# Design review of an antibody Fv against ribosomal protein uL23

The surface that this antibody Fv covers on large ribosomal subunit protein uL23 is built from a short strand, the loop that follows it, parts of several helices and the C-terminal tail. It mixes hydrophobic side chains with charged ones and exposes a stretch of backbone. All structures and outcomes here are computed, and none rests on a measured affinity.

Target sequence: MNTAQATKIIIRPYITEKTFALIEKDARICFIVDTESNKNMIKEAIKTLYEEDAIDINTARTISGKKAFVKFETVEKARDLATKIGML

Starting design: VH: QVQLVQSGAEVKKPGSSVKVSCKASGGSIRYHVTHWVRQAPGQGLEWMGGIITLWDKTDYNQRFKGRVTITADESTSTAYMELSSLRSEDTAVYYCARLHVPYLEGDDGDYWGQGTLVTVSS VL: DIVMTQTPLSLSVTPGQPASISCRSSQSVVAPTGINRLHWYLQKPGQSPQLLIYFASNRYSGVPDRFSGSGSGTDFTLKISRVEAEDVGVYYCMQADGMTLTFGQGTKLEIK

The two are predicted to dock like this:
Amino acid sequence: MNTAQATKIIIRPYITEKTFALIEKDARICFIVDTESNKNMIKEAIKTLYEEDAIDINTARTISGKKAFVKFETVEKARDLATKIGML
Amino acid sequence: QVQLVQSGAEVKKPGSSVKVSCKASGGSIRYHVTHWVRQAPGQGLEWMGGIITLWDKTDYNQRFKGRVTITADESTSTAYMELSSLRSEDTAVYYCARLHVPYLEGDDGDYWGQGTLVTVSS
Amino acid sequence: DIVMTQTPLSLSVTPGQPASISCRSSQSVVAPTGINRLHWYLQKPGQSPQLLIYFASNRYSGVPDRFSGSGSGTDFTLKISRVEAEDVGVYYCMQADGMTLTFGQGTKLEIK
């Protein structure tokens, strides 16, 4: 998967107090993702864009779009990524 | 709606310390970075550091590392900046700020305190 | 350490005329998401700084449309299409990288 394909899958971080707290609680970042994406596509896109391994992914369709709650290996890795992608 | 209210002006002697407070009224400080920025008379803005209590994380401008300590108390929604070993060059207005986070649900705006003048003189 | 360099450091403008302020960074300000982490602030005399433009080109809420930002990577410009008396003050570009903030030196705008 190339960067152009990955940016069509991972659209943007979804930032609320609840999703921001998930970083600390469960090493998870919430993304808005392409509605036609599956967990394997999301995992590959995360690796392509951010060079991180998603160890678990939960998805939900919502009125705001399709959300992916992506778990990383450690809270520290999730914090570092959140900082780099502008969640602060 | 959030307001950042800072403690009052201070006059200090060289070698002493000053601690400036910044109270966030109308909201929690937990999920936001509270930044400290100073401005010497006639000079530009200089970032000193920031804190986010959710992650228990504090970052400092390396120019002030070792002299500046930034802390916060979630129960009072108050952040603090302490600058030690004061010199005349530390005479400045000290601001706290909470910056706009674009695309944040509920858009939390860009907020600055009123500034605190610290004068260091013998 | 990233350095933000503004030009000019001072400018004097006849009311109704355009103004342009440049900001150059020593390193690219592009985040992994592709956004430019560069913002513009105005500090009016005796006031705290106020946000004008975020992510290089987006006007903050309540900012008049005579203010616009452009640029990418290392070179950025703030333009005022028609300067008004209320625009007097010092303009700062600011780069945010995580929690770290870096300001330009400031550009003082005066009315002549």
């Amino acid at each position: 998967m190339n960067t152009a394909q990955a940016t069509k899958i991972i659209i943007r971080p979804y930032i609320t107090e609840k999703t921001f707290a998930l970083i600390e609680k469960d090493a998870r970042i919430c993304f808005i993702v392409d509605t036609e994406s599956n967990k394997n596509m999301i995992k590959e896109a995360i690796k392509t864009l951010y060079e991180e391994d998603a160890i678990d992914i939960n998805t939900a369709r919502t009125i705001s779009g399709k959300k992916a709650f992506v778990k990383f290996e450690t809270v520290e890795k999730a914090r570092d990524l959140a900082t780099k992608i502008g969640m602060l | 709606q959030v307001q950042l209210v800072q403690s009052g002006a201070e006059v200090k002697k060289p070698g002493s310390s000053v601690k400036v407070s910044c109270k966030a009224s109308g909201g929690s400080i937990r999920y936001h970075v509270t930044h400290w920025v100073r401005q010497a008379p006639g000079q530009g803005l200089e970032w000193m550091g920031g804190i986010i209590t959710l992650w228990d994380k504090t970052d400092y401008n390396q120019r002030f590392k070792g002299r500046v300590t930034i802390t916060a108390d979630e129960s009072t929604s108050t952040a603090y900046m302490e600058l030690s070993s004061l010199r005349s060059e530390d005479t400045a207005v000290y601001y706290c700020a909470r910056l706009h986070v674009p695309y944040l649900e509920g858009d939390d705006g860009d907020y600055w305190g009123q500034g605190t003048l610290v004068t260091v003189s013998s | 350490d990233i350095v933000m360099t503004q030009t000019p450091l001072s400018l004097s403008v006849t009311p109704g005329q355009p103004a342009s302020i440049s900001c150059r960074s020593s390193q690219s300000v592009v985040a992994p998401t592709g956004i430019n982490r560069l913002h513009w602030y105005l500090q009016k005399p005796g006031q705290s700084p106020q946000l004008l433009i975020y992510f290089a080109s987006n006007r903050y809420s309540g900012v008049p449309d005579r203010f616009s930002g452009s640029g990418s990577g290392t070179d950025f410009t703030l333009k005022i299409s028609r300067v008004e008396a209320e625009d007097v003050g010092v303009y700062y570009c600011m780069q945010a990288d995580g929690m770290t903030l870096t300001f330009g030196q400031g550009t003082k705008l005066e009315i002549k």

Binder residues carry the prefix VH or VL, and residues without a prefix belong to the target. Numbering is sequential along each chain and follows no antibody scheme.

In the starting model, VH I52, VH L54 and VH W55 of CDR-H2 gather around the helical residue F20. In CDR-H1, VH Y31 touches E17 and F20, and VH V33 meets the terminal L88. CDR-H3 runs along the loop from Y14 to T16 and reaches M87 and L88 through VH V101. In CDR-L1, VL P32 and VL T33 rest on K84 and I85, respectively. Each variant is made from the baseline, meaning the best design so far, and is compared with it.

Variant 1. VH Y103F removes the hydroxyl from a CDR-H3 tyrosine that only grazes R12 and I15. In the prediction, the variant looks like neither a better nor a worse binder than the baseline. The phenylalanine settles against P13 and I15, and the hydroxyl appears to contribute little in this setting. The starting design remains the baseline.

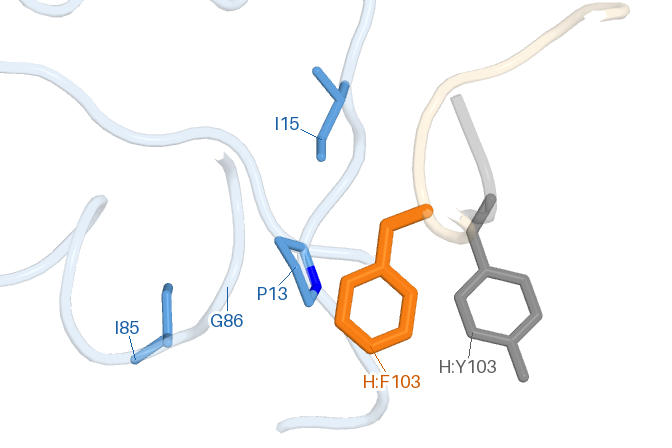
VH Y103F, with the old side chain in gray, the new one in orange and target residues P13, I15, I85 and G86 in blue. Throughout, dashed lines are the polar contacts of just the one model drawn; the discussion ignores those that don't recur across predictions.

Variant 2. VH W55E puts a glutamate in place of the CDR-H2 tryptophan that lies against F20, I23, E24, R79 and L88. Predicted binding after this substitution is greatly reduced. The model gives no reliable placement, so the new contacts are unknown. A small charged side chain probably cannot replace the broad indole surface, and it may also be repelled by E24. The tryptophan stays.

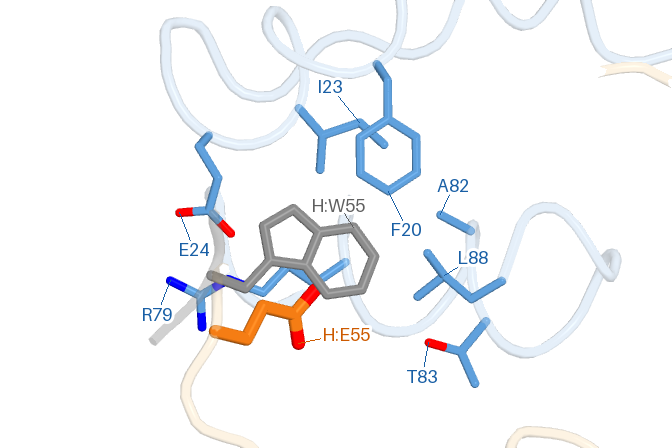
VH W55E with target residues F20, I23, E24, R79 and L88.

Variant 3. VH W55Y + VH Y103M + VL G98A alters three loops. It replaces the tryptophan beside F20, the tyrosine that skims R12 and I15, and a CDR-L3 glycine in marginal contact with T83. The predicted outcome is a large loss of affinity. No dependable bound structure emerges. Losing the tryptophan is a plausible cause, given variant 2, but this combination does not separate the three effects, and none of it is kept.

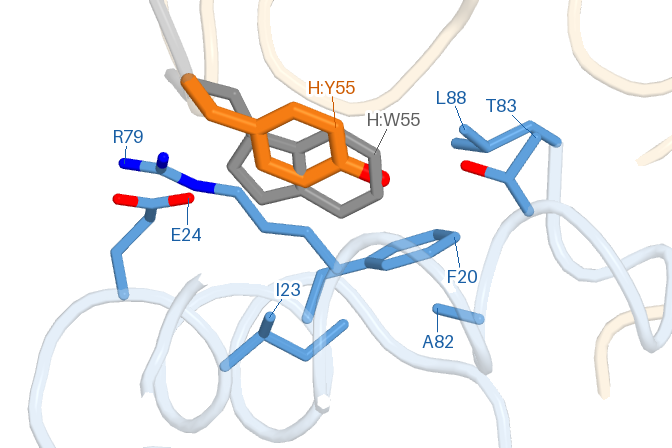
VH W55Y with target residues F20, I23, E24, R79 and L88.

Variant 4. VL G98L adds a branched hydrophobic side chain where the CDR-L3 glycine just brushes T83. With it installed, the Fv is expected to be an inferior binder. The pose is too uncertain to show why. There may be too little room for leucine, or the loop may need a backbone shape that glycine adopts more easily. The baseline is unchanged.

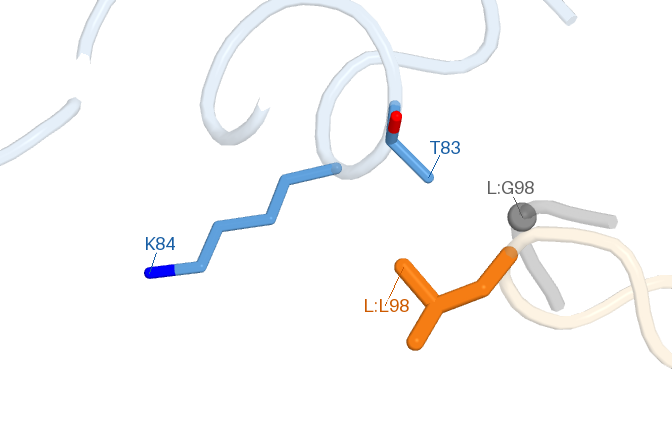
VL G98L with target residues T83 and K84.

Variant 5. VH L104Y exchanges a CDR-H3 leucine that touches I15 for an aromatic residue. As modelled, the variant looks like a better binder than the baseline. The tyrosine keeps I15 and extends to T16, while its neighbours gain contacts, VH Y103 with R12 and VH E105 with I15. The longer, flatter side chain probably covers more of the target loop and helps seat CDR-H3 along it. This variant becomes the baseline.

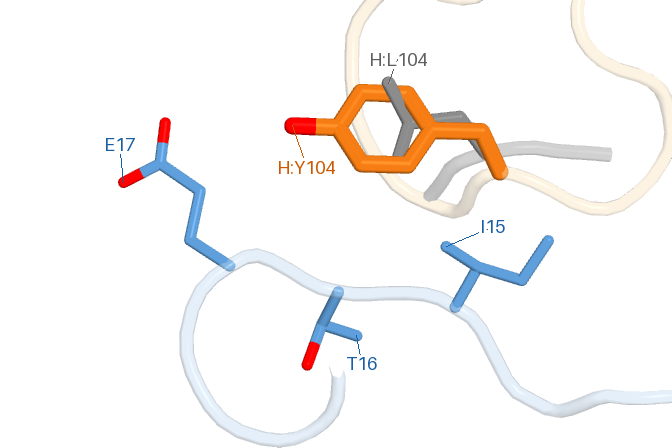
VH L104Y with target residues I15, T16 and E17.

Variant 6. VH Y104V + VL P32I + VL T33Y shrinks the residue lying on I15 and T16 and enlarges two CDR-L1 residues. In this baseline, the proline touches K84 and the threonine touches Y50. Computed binding after these substitutions is reduced. VL I32 spans Y50, K84 and I85, VL Y33 meets L49 and Y50, and VL R37 gains G86. However, VH V104 reaches only I15, and VH E105 no longer packs against that residue. The wider VL footprint may fail to offset a looser CDR-H3, or removing the proline may carry its own cost. The set is dropped.

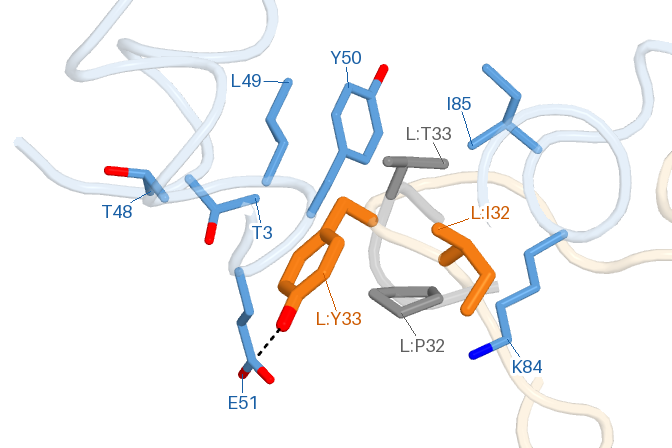
VL P32I + VL T33Y with target residues including L49, Y50, K84 and I85.

Variant 7. VH Y103K places a flexible, positively charged side chain where the tyrosine now rests on R12 and P13. The predicted outcome is a loss of affinity. The lysine lies against I15, VH Y104 moves from I15 and T16 to R12 and Y14, and VH E105 loses its backbone hydrogen bond with I15. VL P32 picks up Y50. CDR-H3 seems to slip along the target, perhaps because the ring is missing or because R12 repels the new charge. The baseline keeps its tyrosine.

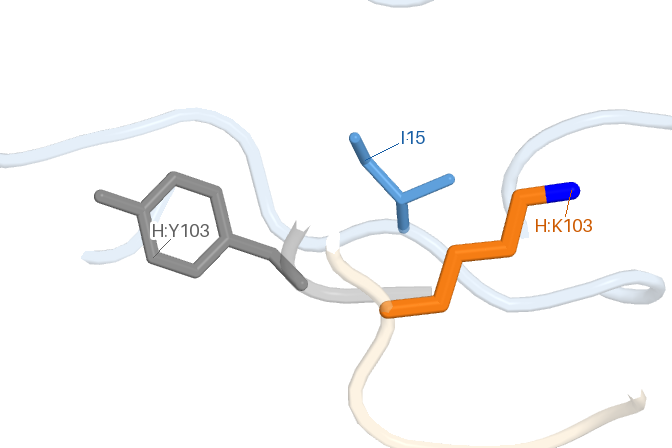
VH Y103K with target residue I15, the old binder overlaid on the new pose.

Variant 8. VH I52M gives a longer, unbranched side chain to a CDR-H2 position that touches F20. With methionine installed, the Fv is expected to be an equivalent binder. The new residue keeps F20 and also reaches L88. That added contact may be too light to repay the cost of ordering a flexible chain. The substitution is not carried forward.

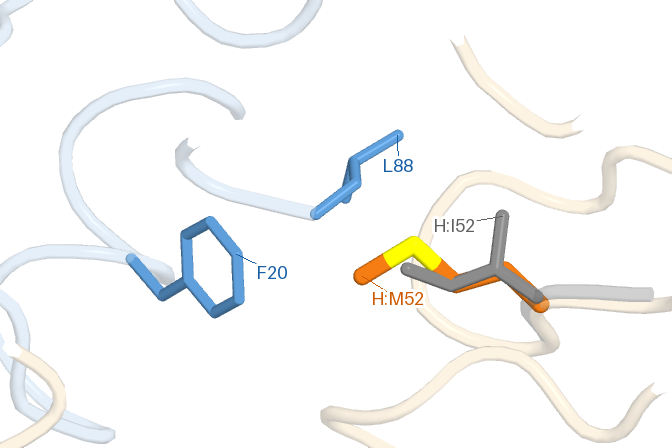
VH I52M with target residues F20 and L88.

Variant 9. VH Y103I + VH Y104M + VL G98Q replaces the adjacent CDR-H3 rings, one on R12 and P13 and the other on I15 and T16, along with the glycine near T83. In the prediction, the variant looks like a worse binder than the baseline. VH I103 touches P13 and I15, VH M104 retains only I15, and VL Q98 presses on T83. Elsewhere, VH I52 trades F20 for L88, VH V101 leaves M87, and VH E105 loses its packing against I15. A new salt bridge from VH K57 to D80 and a contact from VL P32 to Y50 apparently do not compensate. No single substitution can be blamed, and the baseline stands.

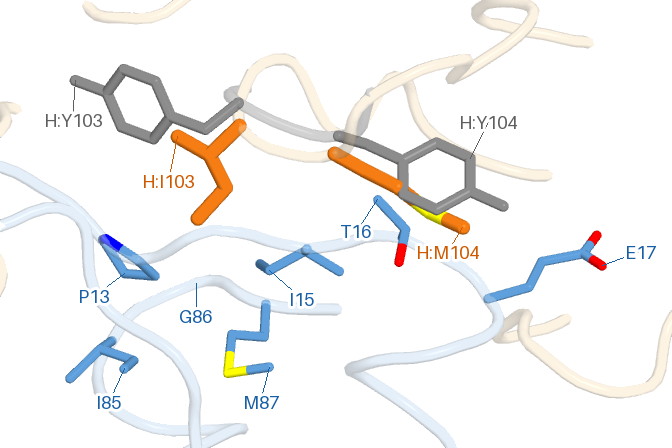
VH Y103I + VH Y104M with target residues including P13, I15, T16 and M87.

Variant 10. VH V33W puts a bulky indole at the CDR-H1 position where valine meets L88. Predicted binding after the substitution is reduced. The tryptophan still touches only L88, and both VH I52 and VH W55 lose F20, which VH Y104 now contacts. The extra bulk probably pushes CDR-H2 away from that ring. Valine is retained.

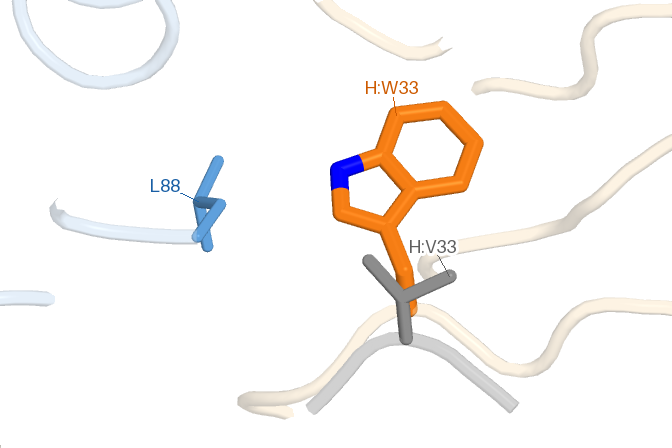
VH V33W with target residue L88.

Variant 11. VH I52F replaces the CDR-H2 isoleucine on F20 with an aromatic residue. The predicted outcome is a large gain of affinity. The phenylalanine bridges F20 and L88, VL M99 also comes onto L88, and VL P32 gains Y50. Some contacts lapse, namely VH L54 with E24, VH V101 with M87 and VH Y103 with P13. Methionine reaches the same target residues in variant 8 without benefit, so the likely advantage is shape, with a rigid, flat ring filling the space and making aromatic contact with F20. The baseline now carries VH I52F + VH L104Y.

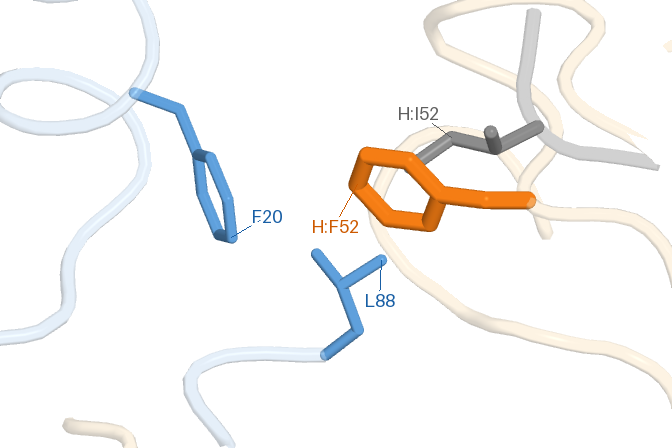
VH I52F with target residues F20 and L88.

Variant 12. VH W55Y, this time alone, replaces the tryptophan that covers F20, I23, E24, R79 and L88 and, in this baseline, hydrogen bonds to E24. With tyrosine installed, the Fv is expected to be a far inferior binder. The tyrosine still hydrogen bonds to E24 and touches E24 and R79, but it loses F20, I23 and L88. The value of the indole therefore seems to lie mainly in its hydrophobic reach, which also fits variants 2 and 3. The tryptophan is kept.

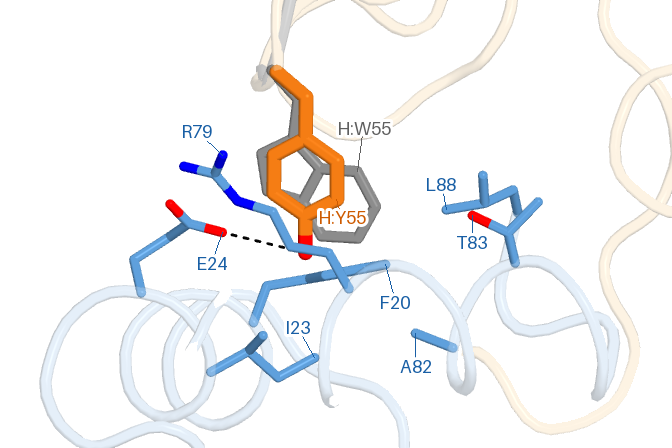
VH W55Y with target residues including F20, I23, E24, R79 and L88.

Variant 13. VH E105D + VL T33N + VL M99L makes three conservative changes. The CDR-H3 glutamate lies on Y14 and T16 and shares a backbone hydrogen bond with I15, the threonine currently touches I85, and the CDR-L3 methionine touches L88. As modelled, the variant looks no better and no worse than the baseline. VH D105 keeps the backbone bond and T16 but gives up Y14, VL N33 sits against Y50, and VL L99 only skims T83 and L88. VH Y103 gains P13 and I15, so small gains and losses may cancel. None of the three is adopted.

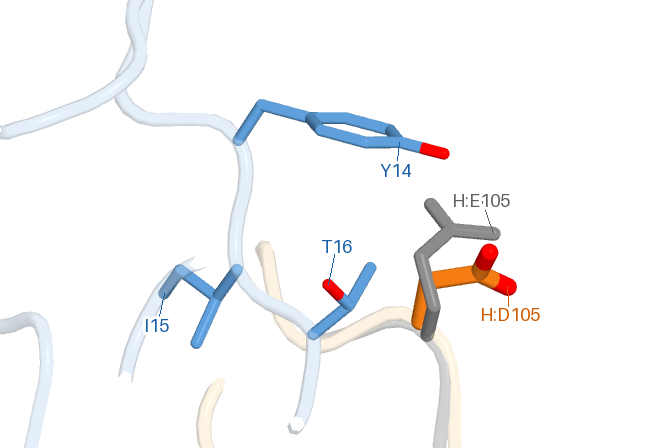
VH E105D with target residues Y14, I15 and T16.

Variant 14. VH Y104L + VH E105R + VL R37S removes the ring on I15 and T16, reverses the charge beside Y14 and T16, and shortens a CDR-L1 arginine in faint contact with T83, K84 and G86. Computed binding after these substitutions is essentially unchanged. VH L104 touches only I15, VL S37 makes no lasting contact, and VH R105 reproduces the contacts of the glutamate, including the backbone bond, which needs no particular charge. Variant 5 suggests that returning to leucine should cost something. The other substitutions or the presence of VH F52 may mask that cost, but the contacts do not settle it. The baseline stays as it is.

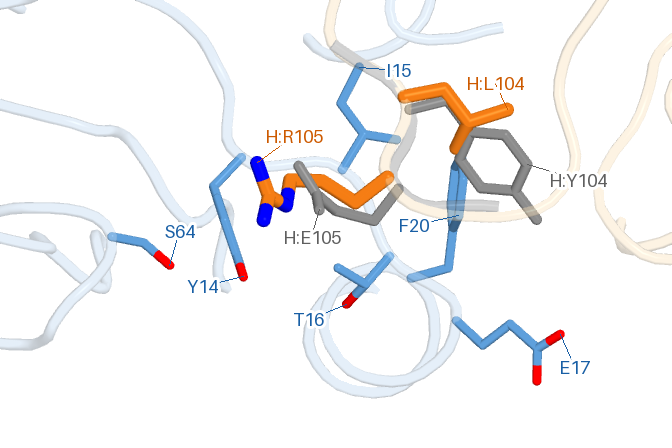
VH Y104L + VH E105R with target residues including Y14, I15, T16 and E17.

Variant 15. VH Y104W + VL A31D + VL I35V enlarges the ring on I15 and T16 and changes two CDR-L1 residues that have no consistent contact with the target. The predicted outcome is a gain of affinity. VH W104 stretches across I15, T16 and E17, while VH Y103 regains P13 and forms its own backbone hydrogen bond with I15. VH V101 shifts from L88 to M87. VL D31 lightly touches K84 and I85, and VL V35 stays clear of the target. Broader coverage of the loop by the indole is a plausible reason, though attraction between VL D31 and K84 may contribute, and no substitution is isolated. All three are carried forward.

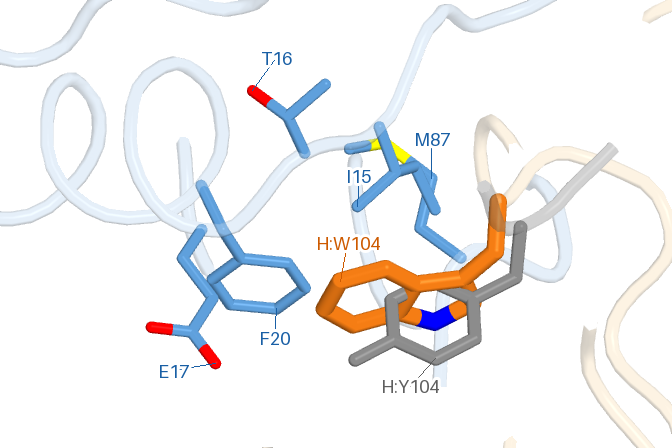
VH Y104W with target residues I15, T16, E17, F20 and M87.

The best design overall is variant 15, which differs from the start by VH I52F + VH L104W + VL A31D + VL I35V. It is predicted to bind far better than the starting design, and its interface is modelled with confidence.

Final design: VH: QVQLVQSGAEVKKPGSSVKVSCKASGGSIRYHVTHWVRQAPGQGLEWMGGIFTLWDKTDYNQRFKGRVTITADESTSTAYMELSSLRSEDTAVYYCARLHVPYWEGDDGDYWGQGTLVTVSS VL: DIVMTQTPLSLSVTPGQPASISCRSSQSVVDPTGVNRLHWYLQKPGQSPQLLIYFASNRYSGVPDRFSGSGSGTDFTLKISRVEAEDVGVYYCMQADGMTLTFGQGTKLEIK

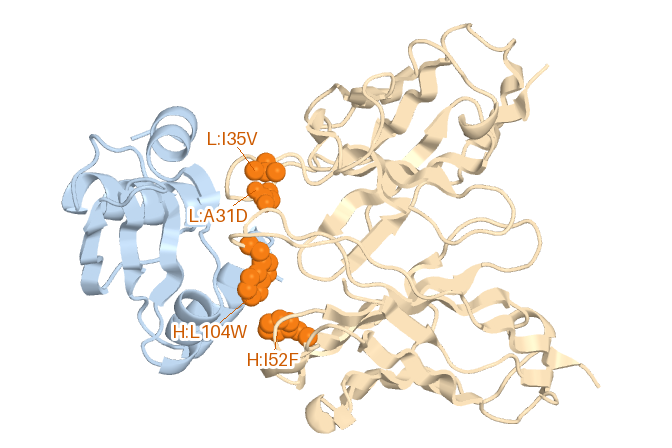
The whole final complex, with the target in pale blue, the binder in pale orange and the side chains that differ from the start as orange spheres.

Against uL23, the predictions most strongly favor aromatic coverage of the hydrophobic patch formed by F20, I23 and L88. VH 55 calls for tryptophan, since even tyrosine leaves that patch uncovered. VH 52 does best with phenylalanine, while methionine offers nothing over isoleucine. Nearby, VH 33 is better served by a compact valine than by tryptophan.

Along R12 to E17, the predictions favor a CDR-H3 that hydrogen bonds to the backbone of I15 and lays rings on the surrounding residues. Tyrosine or phenylalanine suits VH 103, where lysine is best avoided. Tyrosine or tryptophan suits VH 104, although tryptophan appears only in a combination and leucine is tolerated in another. VH 105 seems to act mainly through its backbone, and it accepts aspartate or arginine in the combinations tried.

On the light chain, the predictions favor restraint. VL 98 is best left as glycine, and enlarging VL 32 and VL 33 shows no benefit in the one combination that tries it. Added contacts at the rim, even a salt bridge, are not expected to pay when the heavy chain loosens its hold on F20 or on the I15 loop.